The target is the FAD-binding FR-type domain of the 2-halobenzoate 1,2-dioxygenase electron transfer component from Burkholderia cepacia.

Target sequence: KSTMTGQMTEIDRGSSSTLQFTLAIDPSSKVDFLPGQYAQLRIPGTTESRAYSYSSMPGSSHVTFLVRDVPNGKMSGYLRNQATITETFTFDGPYGAFYLR

Starting minibinder sequence: SISDYDIEKLAKQLLKLIKEDNIDDVLDFVKKYSDEVILRVLYRISKFNLSEKDLKLYYKSYGLIANYFAEQDPGKFGHKNI

Co-folded model of the target and the binder:
Amino acid sequence: KSTMTGQMTEIDRGSSSTLQFTLAIDPSSKVDFLPGQYAQLRIPGTTESRAYSYSSMPGSSHVTFLVRDVPNGKMSGYLRNQATITETFTFDGPYGAFYLR
Amino acid sequence: SISDYDIEKLAKQLLKLIKEDNIDDVLDFVKKYSDEVILRVLYRISKFNLSEKDLKLYYKSYGLIANYFAEQDPGKFGHKNI
Repeated sequence: KSTMTGQMTEIDRGSSSTLQFTLAIDPSSKVDFLPGQYAQLRIPGTTESRAYSYSSMPGSSHVTFLVRDVPNGKMSGYLRNQATITETFTFDGPYGAFYLR
Repeated sequence: SISDYDIEKLAKQLLKLIKEDNIDDVLDFVKKYSDEVILRVLYRISKFNLSEKDLKLYYKSYGLIANYFAEQDPGKFGHKNI
């Protein structure tokens, strides 16, 4: 498990219930996750983190997450109202066991 | 107990929904089955010869499904702060 940063290259706010965003990571970084694993993303400006499952192809230099947009949610509110393209996020992982062994 | 034939049938059904890229339809499908059954279904889909486009949709849906089951039983798969 390792701590990484990624730069936001895409965010889709078109759904009222779900936010989708993509982070570009250093291509030399080894983001080695299995489908169904999750990352812990730091909520910008805080010491809190939230868990989101990787929703993109393993081994890619681009990682995508789906986030449920909830009332008064700190991360979903940040993503809906403040996050911008080129902004960086800190995350660590992979975690979790939702996969066939 | 669900058979290998039934898993193949479910895999074809779920894949069709995945290829349509309809999040709500995928969730409605997986809600009808246990996480163990859906894991077997997702594994079977991974053995199909999917195009690059369909493979991207498959991984998107996999993450969506993982989030769903983690919300139903936090901690079962290691998710603590979902």

All structures and binding effects described here are computed, and none has been measured.

Y59V makes predicted binding weaker. In the starting design, Tyr59 on binder helix 4 rests against target Pro35, Ser56, Met57 and Pro58. With valine, the binder cannot be placed reliably, probably because the short side chain cannot span this patch. The starting design remains the running best.

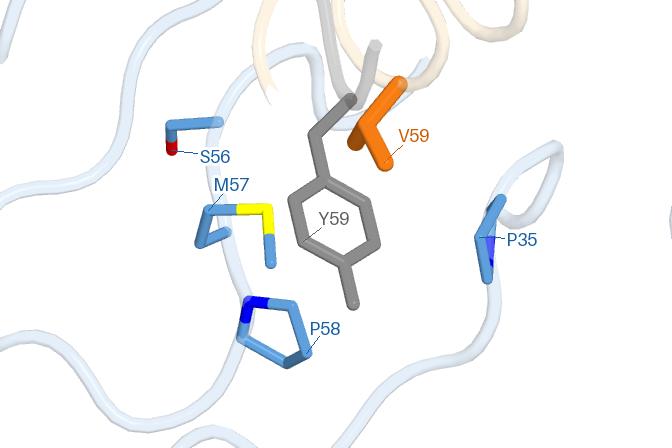
Y59V is shown with the old side chain in gray, the new one in orange, and target Pro35, Ser56, Met57 and Pro58 in blue. In every panel, a dashed line is a polar contact in that particular model; the discussion ignores those that don't recur across predictions.

N81Q leaves computed binding about level and is not kept. Asn81, in the binder's terminal loop, only grazes target Gln40 and Ala51, and glutamine grazes Ala51 alone. In this design there seems little for the longer amide to disturb.

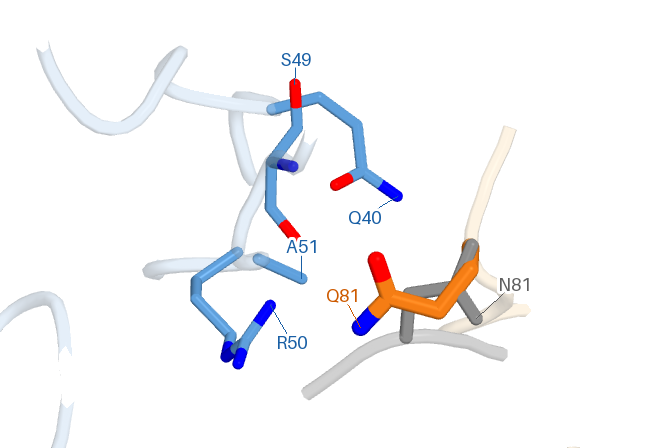
N81Q is shown near target Gln40 and Ala51, with the old binder laid onto the new pose.

With L55K + F77Y, predicted binding is essentially unchanged. Lys55 on helix 4 lies against target Met57, as leucine does. In the loop, Tyr77 retains the backbone hydrogen bond to target Ala97 and the packing against Ala97 and Phe98. Neither mutation is carried forward.

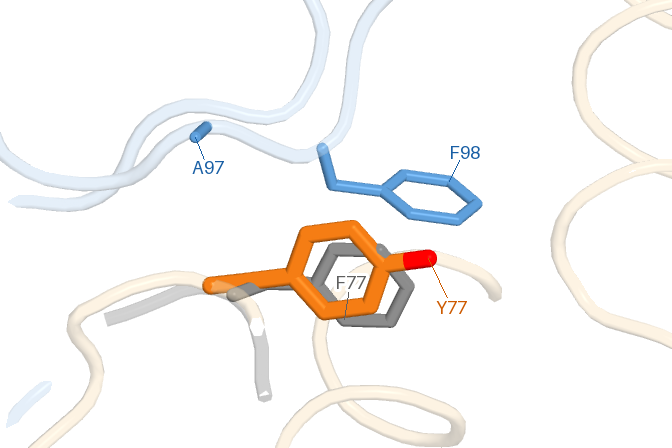
F77Y is shown beside target Ala97 and Phe98.

The H79Y mutant is predicted to bind far more tightly and becomes the running best. His79 in the binder's loop simply leans on target Tyr38. Tyrosine keeps that contact, reaches target Gly96, and hydrogen-bonds to Ser53 and the Gly36 backbone. Its longer, hydroxyl-tipped ring appears to combine packing with polar anchoring, outweighing the lost contact between binder Ala66 and target Gly36.

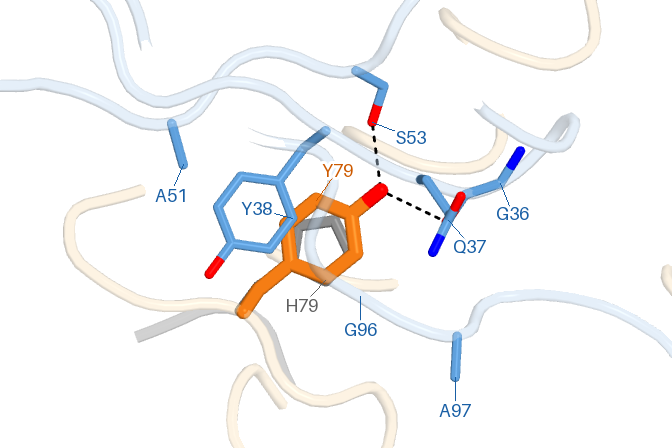
H79Y is shown among target Gly36, Tyr38, Ser53 and Gly96.

G63T + I65G sends computed binding sharply down and is dropped. On helix 4, Gly63 brushes target Ser53, Tyr54 and Ser55, while Ile65 sits against target Phe98. The mutant has no dependable modelled placement. Threonine may crowd a close approach, and the new glycine may cost packing and helix stability, but the effects cannot be separated.

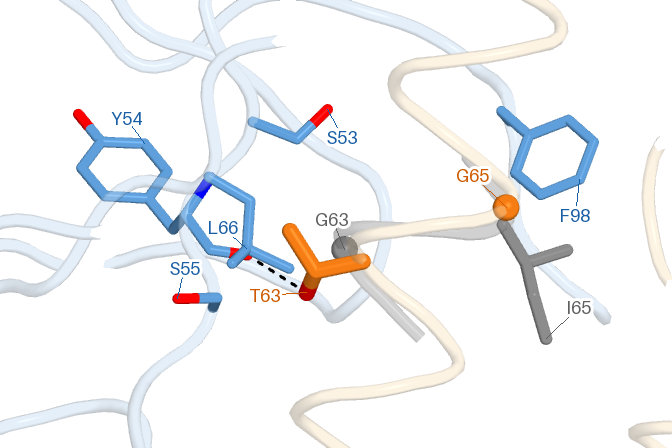
G63T + I65G is shown with target Ser53, Tyr54, Ser55 and Phe98.

F77Y, now alone and on the Tyr79 background, gives much weaker predicted binding. Its own contacts with target Ala97 and Phe98 persist, but binder Tyr79 loses touch with target Gly96. The extra hydroxyl, tolerated earlier alongside His79 and L55K, may shift a loop that now fits more closely. Phe77 stays.

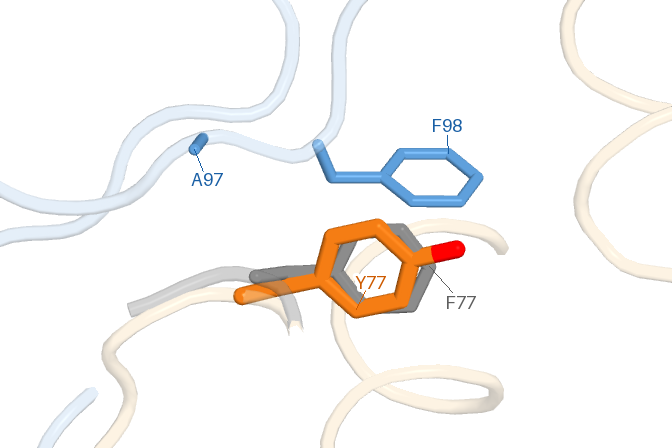
F77Y is shown next to target Ala97 and Phe98.

For L64I + N81D, computed binding falls steeply, and both are discarded. Either side chain at position 64 on helix 4 meets target Leu66. In the running best, binder Asn81 now hydrogen-bonds to target Gln40 and pairs backbones with Ala51, whereas aspartate only skims Gln40. Binder Asn67 also loses its bond to the target Leu66 backbone. A loosened tail is a plausible cause, though the branched isoleucine may contribute.

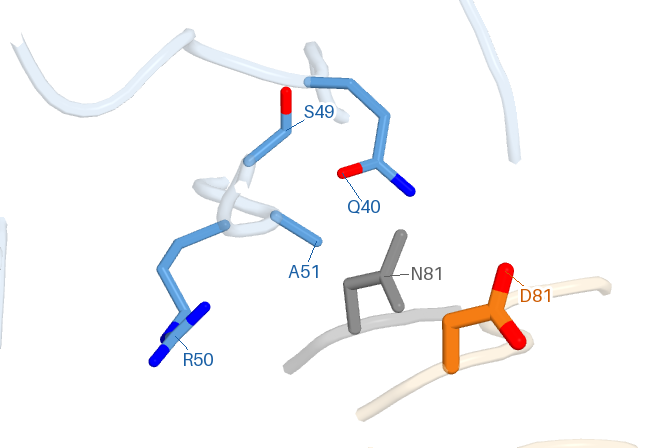
N81D is shown with target Gln40, Ser49, Arg50 and Ala51.

D73N + Y79R is predicted to bind more weakly and is set aside. Loop position 73 has no lasting target contact in either form. Arg79 still reaches target Tyr38 and Ser53 but gives up Gly36 and Gly96. The backbone bonds from binder Lys80 to target Tyr38 and from binder Asn81 to target Ala51 also disappear. Flexible arginine may seat the loop less well than a ring, although it is not tested alone.

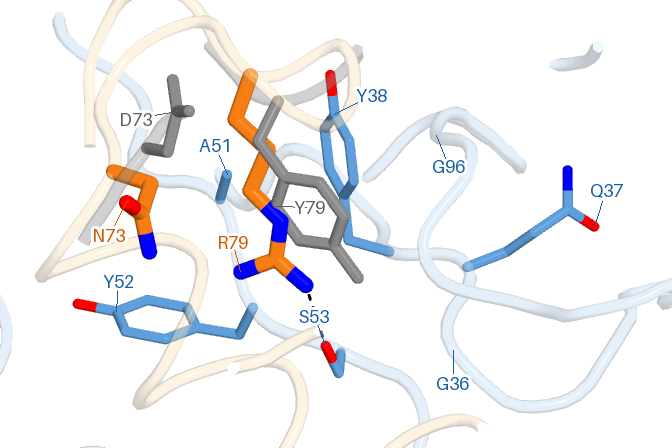
D73N + Y79R is shown with target Gly36, Tyr38, Ser53 and Gly96.

L39I makes no appreciable difference to predicted binding, so Leu39 stays. This helix 3 residue contacts target Phe98 and Tyr99, and isoleucine adds Leu100. A similarly sized aliphatic side chain seems to serve equally well here.

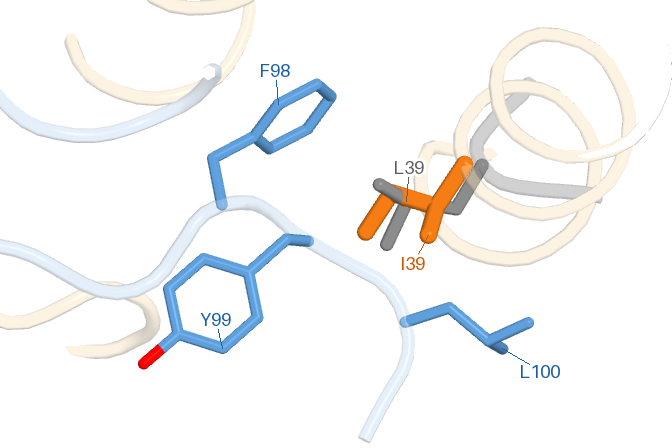
L39I is shown against target Phe98, Tyr99 and Leu100.

L39F lowers computed binding greatly and is not kept. Where leucine fits against target Phe98 and Tyr99, phenylalanine leaves the binder's placement uncertain. The rigid ring is probably too bulky for this space, despite being hydrophobic.

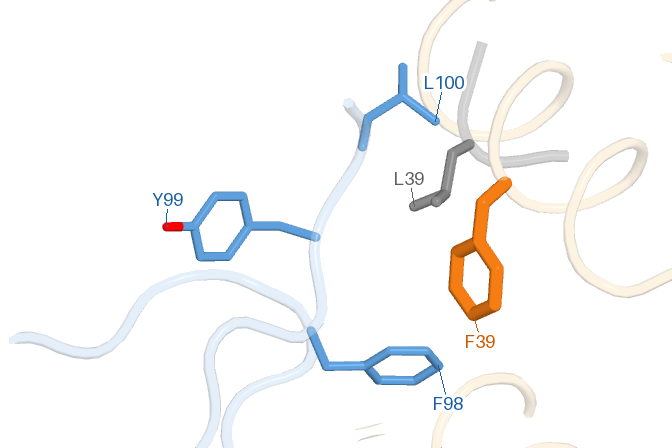
L39F is shown with target Phe98, Tyr99 and Leu100.

With L39M + Y62N, predicted binding is much weaker, and the running best stands. Besides replacing the leucine next to target Phe98 and Tyr99, this mutant removes Tyr62 on helix 4, which covers target Pro35, Gly36 and Phe98 and hydrogen-bonds to the Phe98 backbone. No trustworthy complex emerges. Losing the ring could explain this, but methionine's share is unknown.

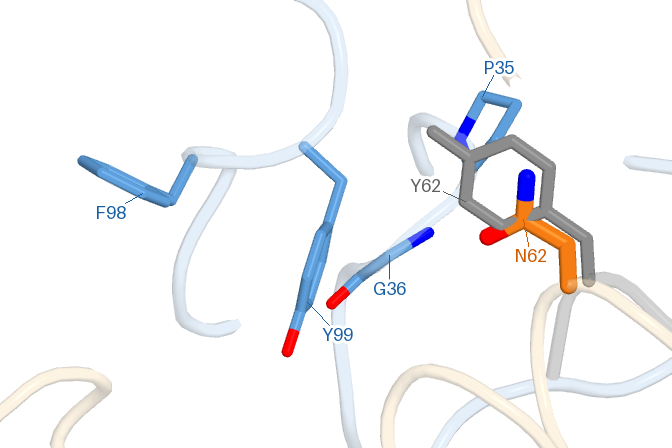
Y62N is shown among target Pro35, Gly36, Phe98 and Tyr99.

E71M brings computed binding down, so Glu71 is retained. This helix 4 glutamate lies just within reach of target Arg68, while methionine finds no stable partner. Binder Ala66 regains target Gly36, but binder Asn67 loses its hydrogen bonds to target Ser53 and Leu66. Attraction between the opposite charges may help hold this end of the helix in place.

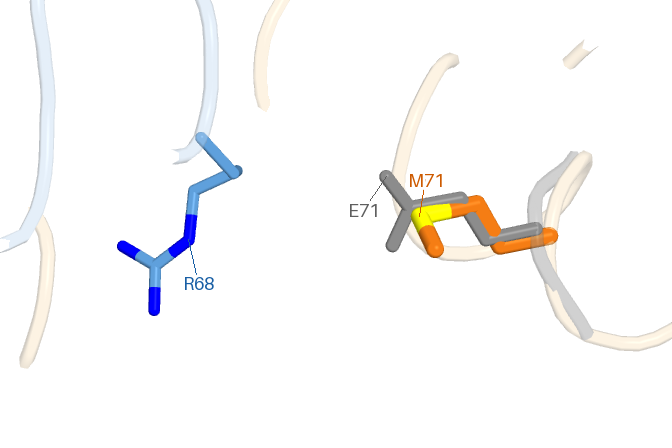
E71M is shown near target Arg68.

The I23L + D24N mutant is predicted to bind far more weakly and is dropped. On helix 2, position 23 switches from target Thr18 to Leu66, while position 24 stays at the edge of target Ser17. Binder Lys80 loses its hydrogen bond to target Tyr38, and binder Asn81 its bonds to target Gln40 and Ala51. This suggests a shift in how the binder sits, attributable to neither mutation individually.

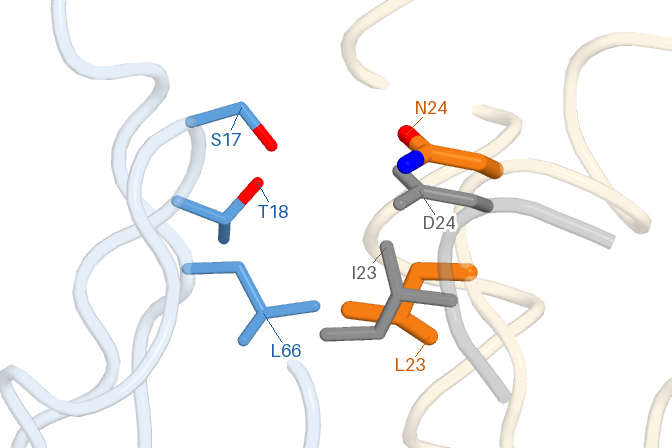
I23L + D24N is shown with target Ser17, Thr18 and Leu66.

With E20K + K56E, computed binding goes up, and both join Tyr79 in the running best. Position 20 on helix 1 has no persistent target contact before or after, and position 56 on helix 4 merely loses a glancing contact with target Met57. The contacts do not explain the gain. The redistribution of surface charge might.

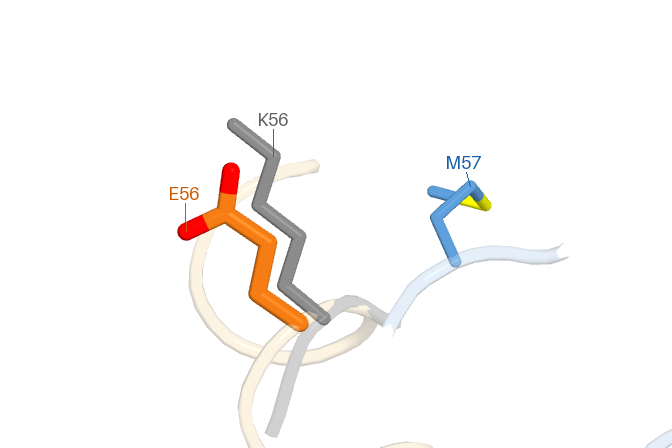
K56E is shown near target Met57.

L39I + I82Q makes predicted binding much weaker and is not carried forward. Position 39 keeps target Phe98, Tyr99 and Leu100, while the binder's last residue trades a faint contact with target Ala51 for one with Gln40. Binder Tyr79 loses its bond to target Gly36 and its packing with Gly96, and binder Lys80 its backbone bond to target Gln40. The earlier neutral L39I points toward I82Q, but that comparison uses a different background.

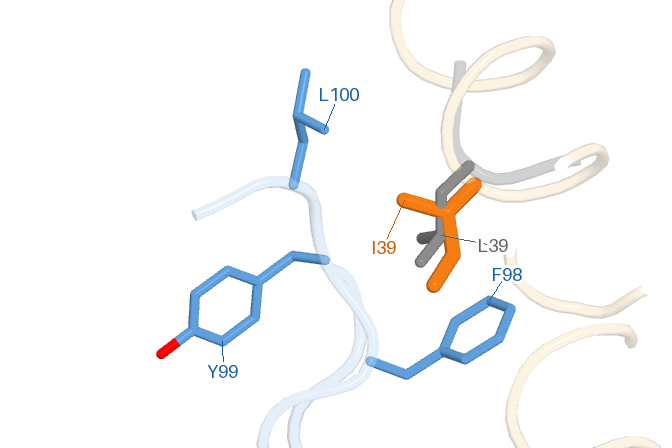
L39I is shown beside target Phe98, Tyr99 and Leu100.

For F77Y + I82Q, computed binding drops a long way, and neither is kept. Tyr77 preserves the contacts with target Ala97 and Phe98, while Gln82 loses the light touch on target Ala51. Binder Ala66 and Tyr79 gain packing with target Gly36 and Ala51, respectively. However, binder Tyr62 loses its bond to the target backbone at Phe98, and binder Asn67 its bonds to that backbone at Ser53 and Leu66. The added packing apparently fails to compensate, and either mutation could be responsible.

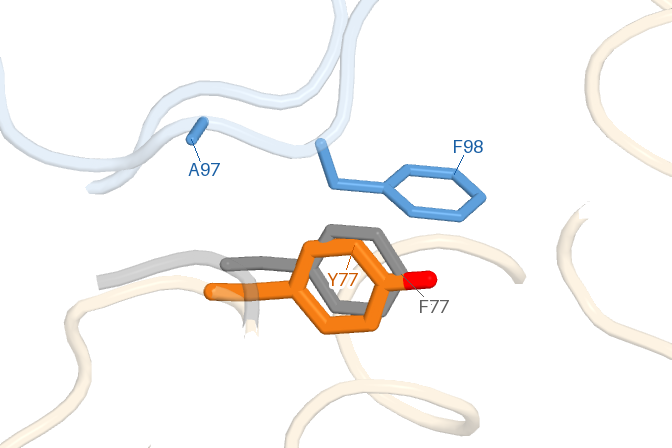
F77Y is shown with target Ala97 and Phe98.

L55K alone is predicted to bind about as tightly as the running best, which keeps Leu55. Both side chains rest on target Met57, so lysine's hydrocarbon stem can probably stand in for leucine.

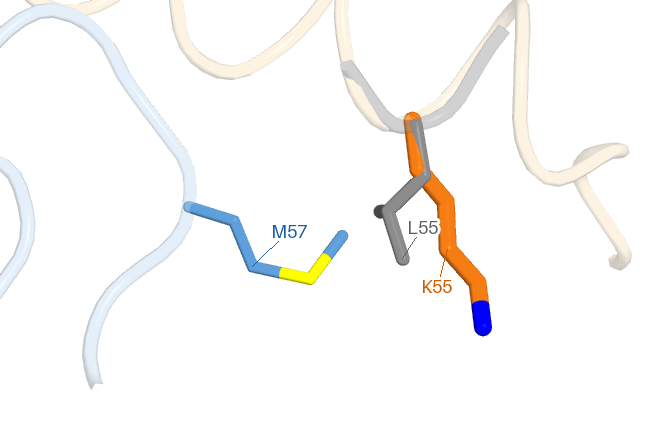
L55K is shown against target Met57.

With D35S + E52L, predicted binding is weaker, and the pair is dropped. Position 35 on helix 3 remains at the fringe of target Phe98. On helix 4, Leu52 reaches target Met57 where glutamate has no steady partner, and binder Glu56 also settles against Met57. These added contacts do not account for the decline.

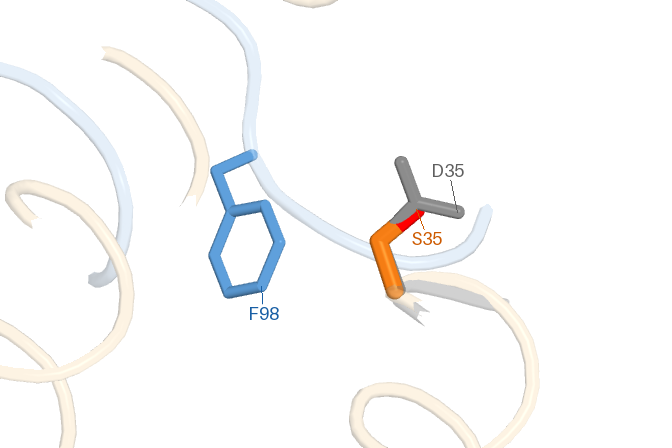
D35S is shown near target Phe98.

N67R reduces computed binding sharply and is rejected. Asn67 on helix 4 hydrogen-bonds to the target Ser53 side chain and the backbones of Ser53 and Leu66. Arginine bonds to the target Ala51 backbone instead, while binder Gly63 gains a backbone bond to target Ser53 and binder Ala66 meets target Gly36. The compact amide, able to both donate and accept hydrogen bonds, seems to suit this site much better than a long cation.

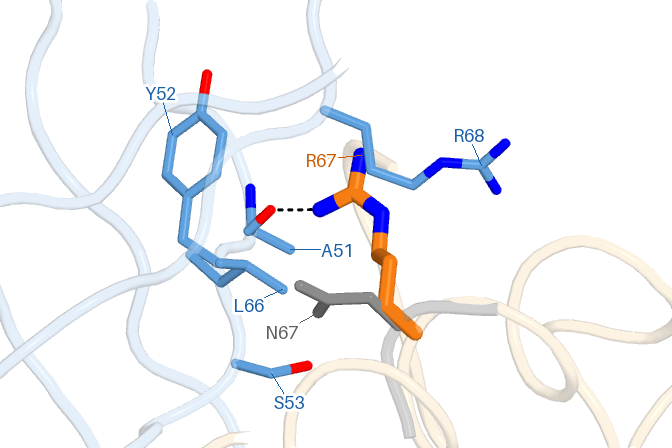
N67R is shown among target Ala51, Ser53, Leu66 and Arg68.

The best design overall is H79Y + E20K + K56E. It has a confidently modelled interface and is predicted to bind far more tightly than the start.

Final sequence: SISDYDIEKLAKQLLKLIKKDNIDDVLDFVKKYSDEVILRVLYRISKFNLSEKDLELYYKSYGLIANYFAEQDPGKFGYKNI

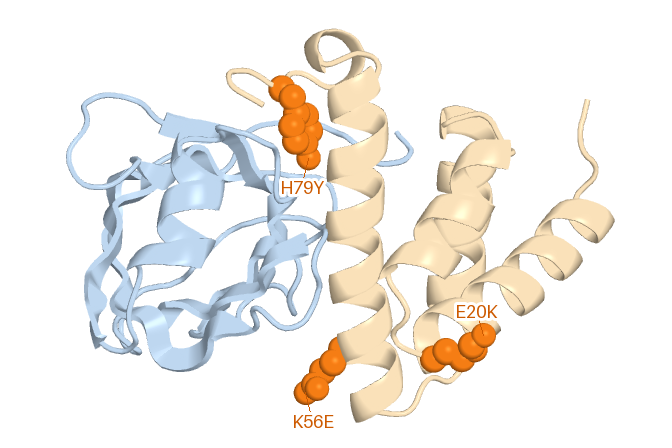
The final complex is shown with the target in pale blue, the binder in pale orange, and the side chains changed by H79Y + E20K + K56E as orange spheres.

The predictions favor a binder that lays helix 4 across this target and fastens its terminal loop with hydrogen bonds. The clearest gain is tyrosine at binder position 79, whose ring meets target Tyr38 and Gly96 while the residue bonds to Gly36 and Ser53. Around it, the favored loop keeps Phe77 against target Ala97 and Phe98, backbone bonds from Gly78 and Lys80 to target Tyr38, and Asn81 engaging target Gln40 and Ala51.

On helix 4, the predictions favor tyrosines at 59 and 62 around target Pro35, a short amide at 67 for target Ser53, and an acid at 71 near target Arg68. Binder position 39 suits a medium aliphatic side chain beside target Phe98, and position 55 accepts leucine or lysine. Binder Lys20 and Glu56 are favored as a pair, for reasons that remain unclear.

They disfavor valine at binder position 59, phenylalanine at 39, arginine at 67, methionine at 71, and tyrosine at 77 once Tyr79 is present. Paired mutations also suggest, less directly, leaving binder Ile23, Gly63, Ile65 and Ile82 alone. New packing is generally a poor trade for predicted binding when it costs the hydrogen bonds of Asn67 or the terminal loop.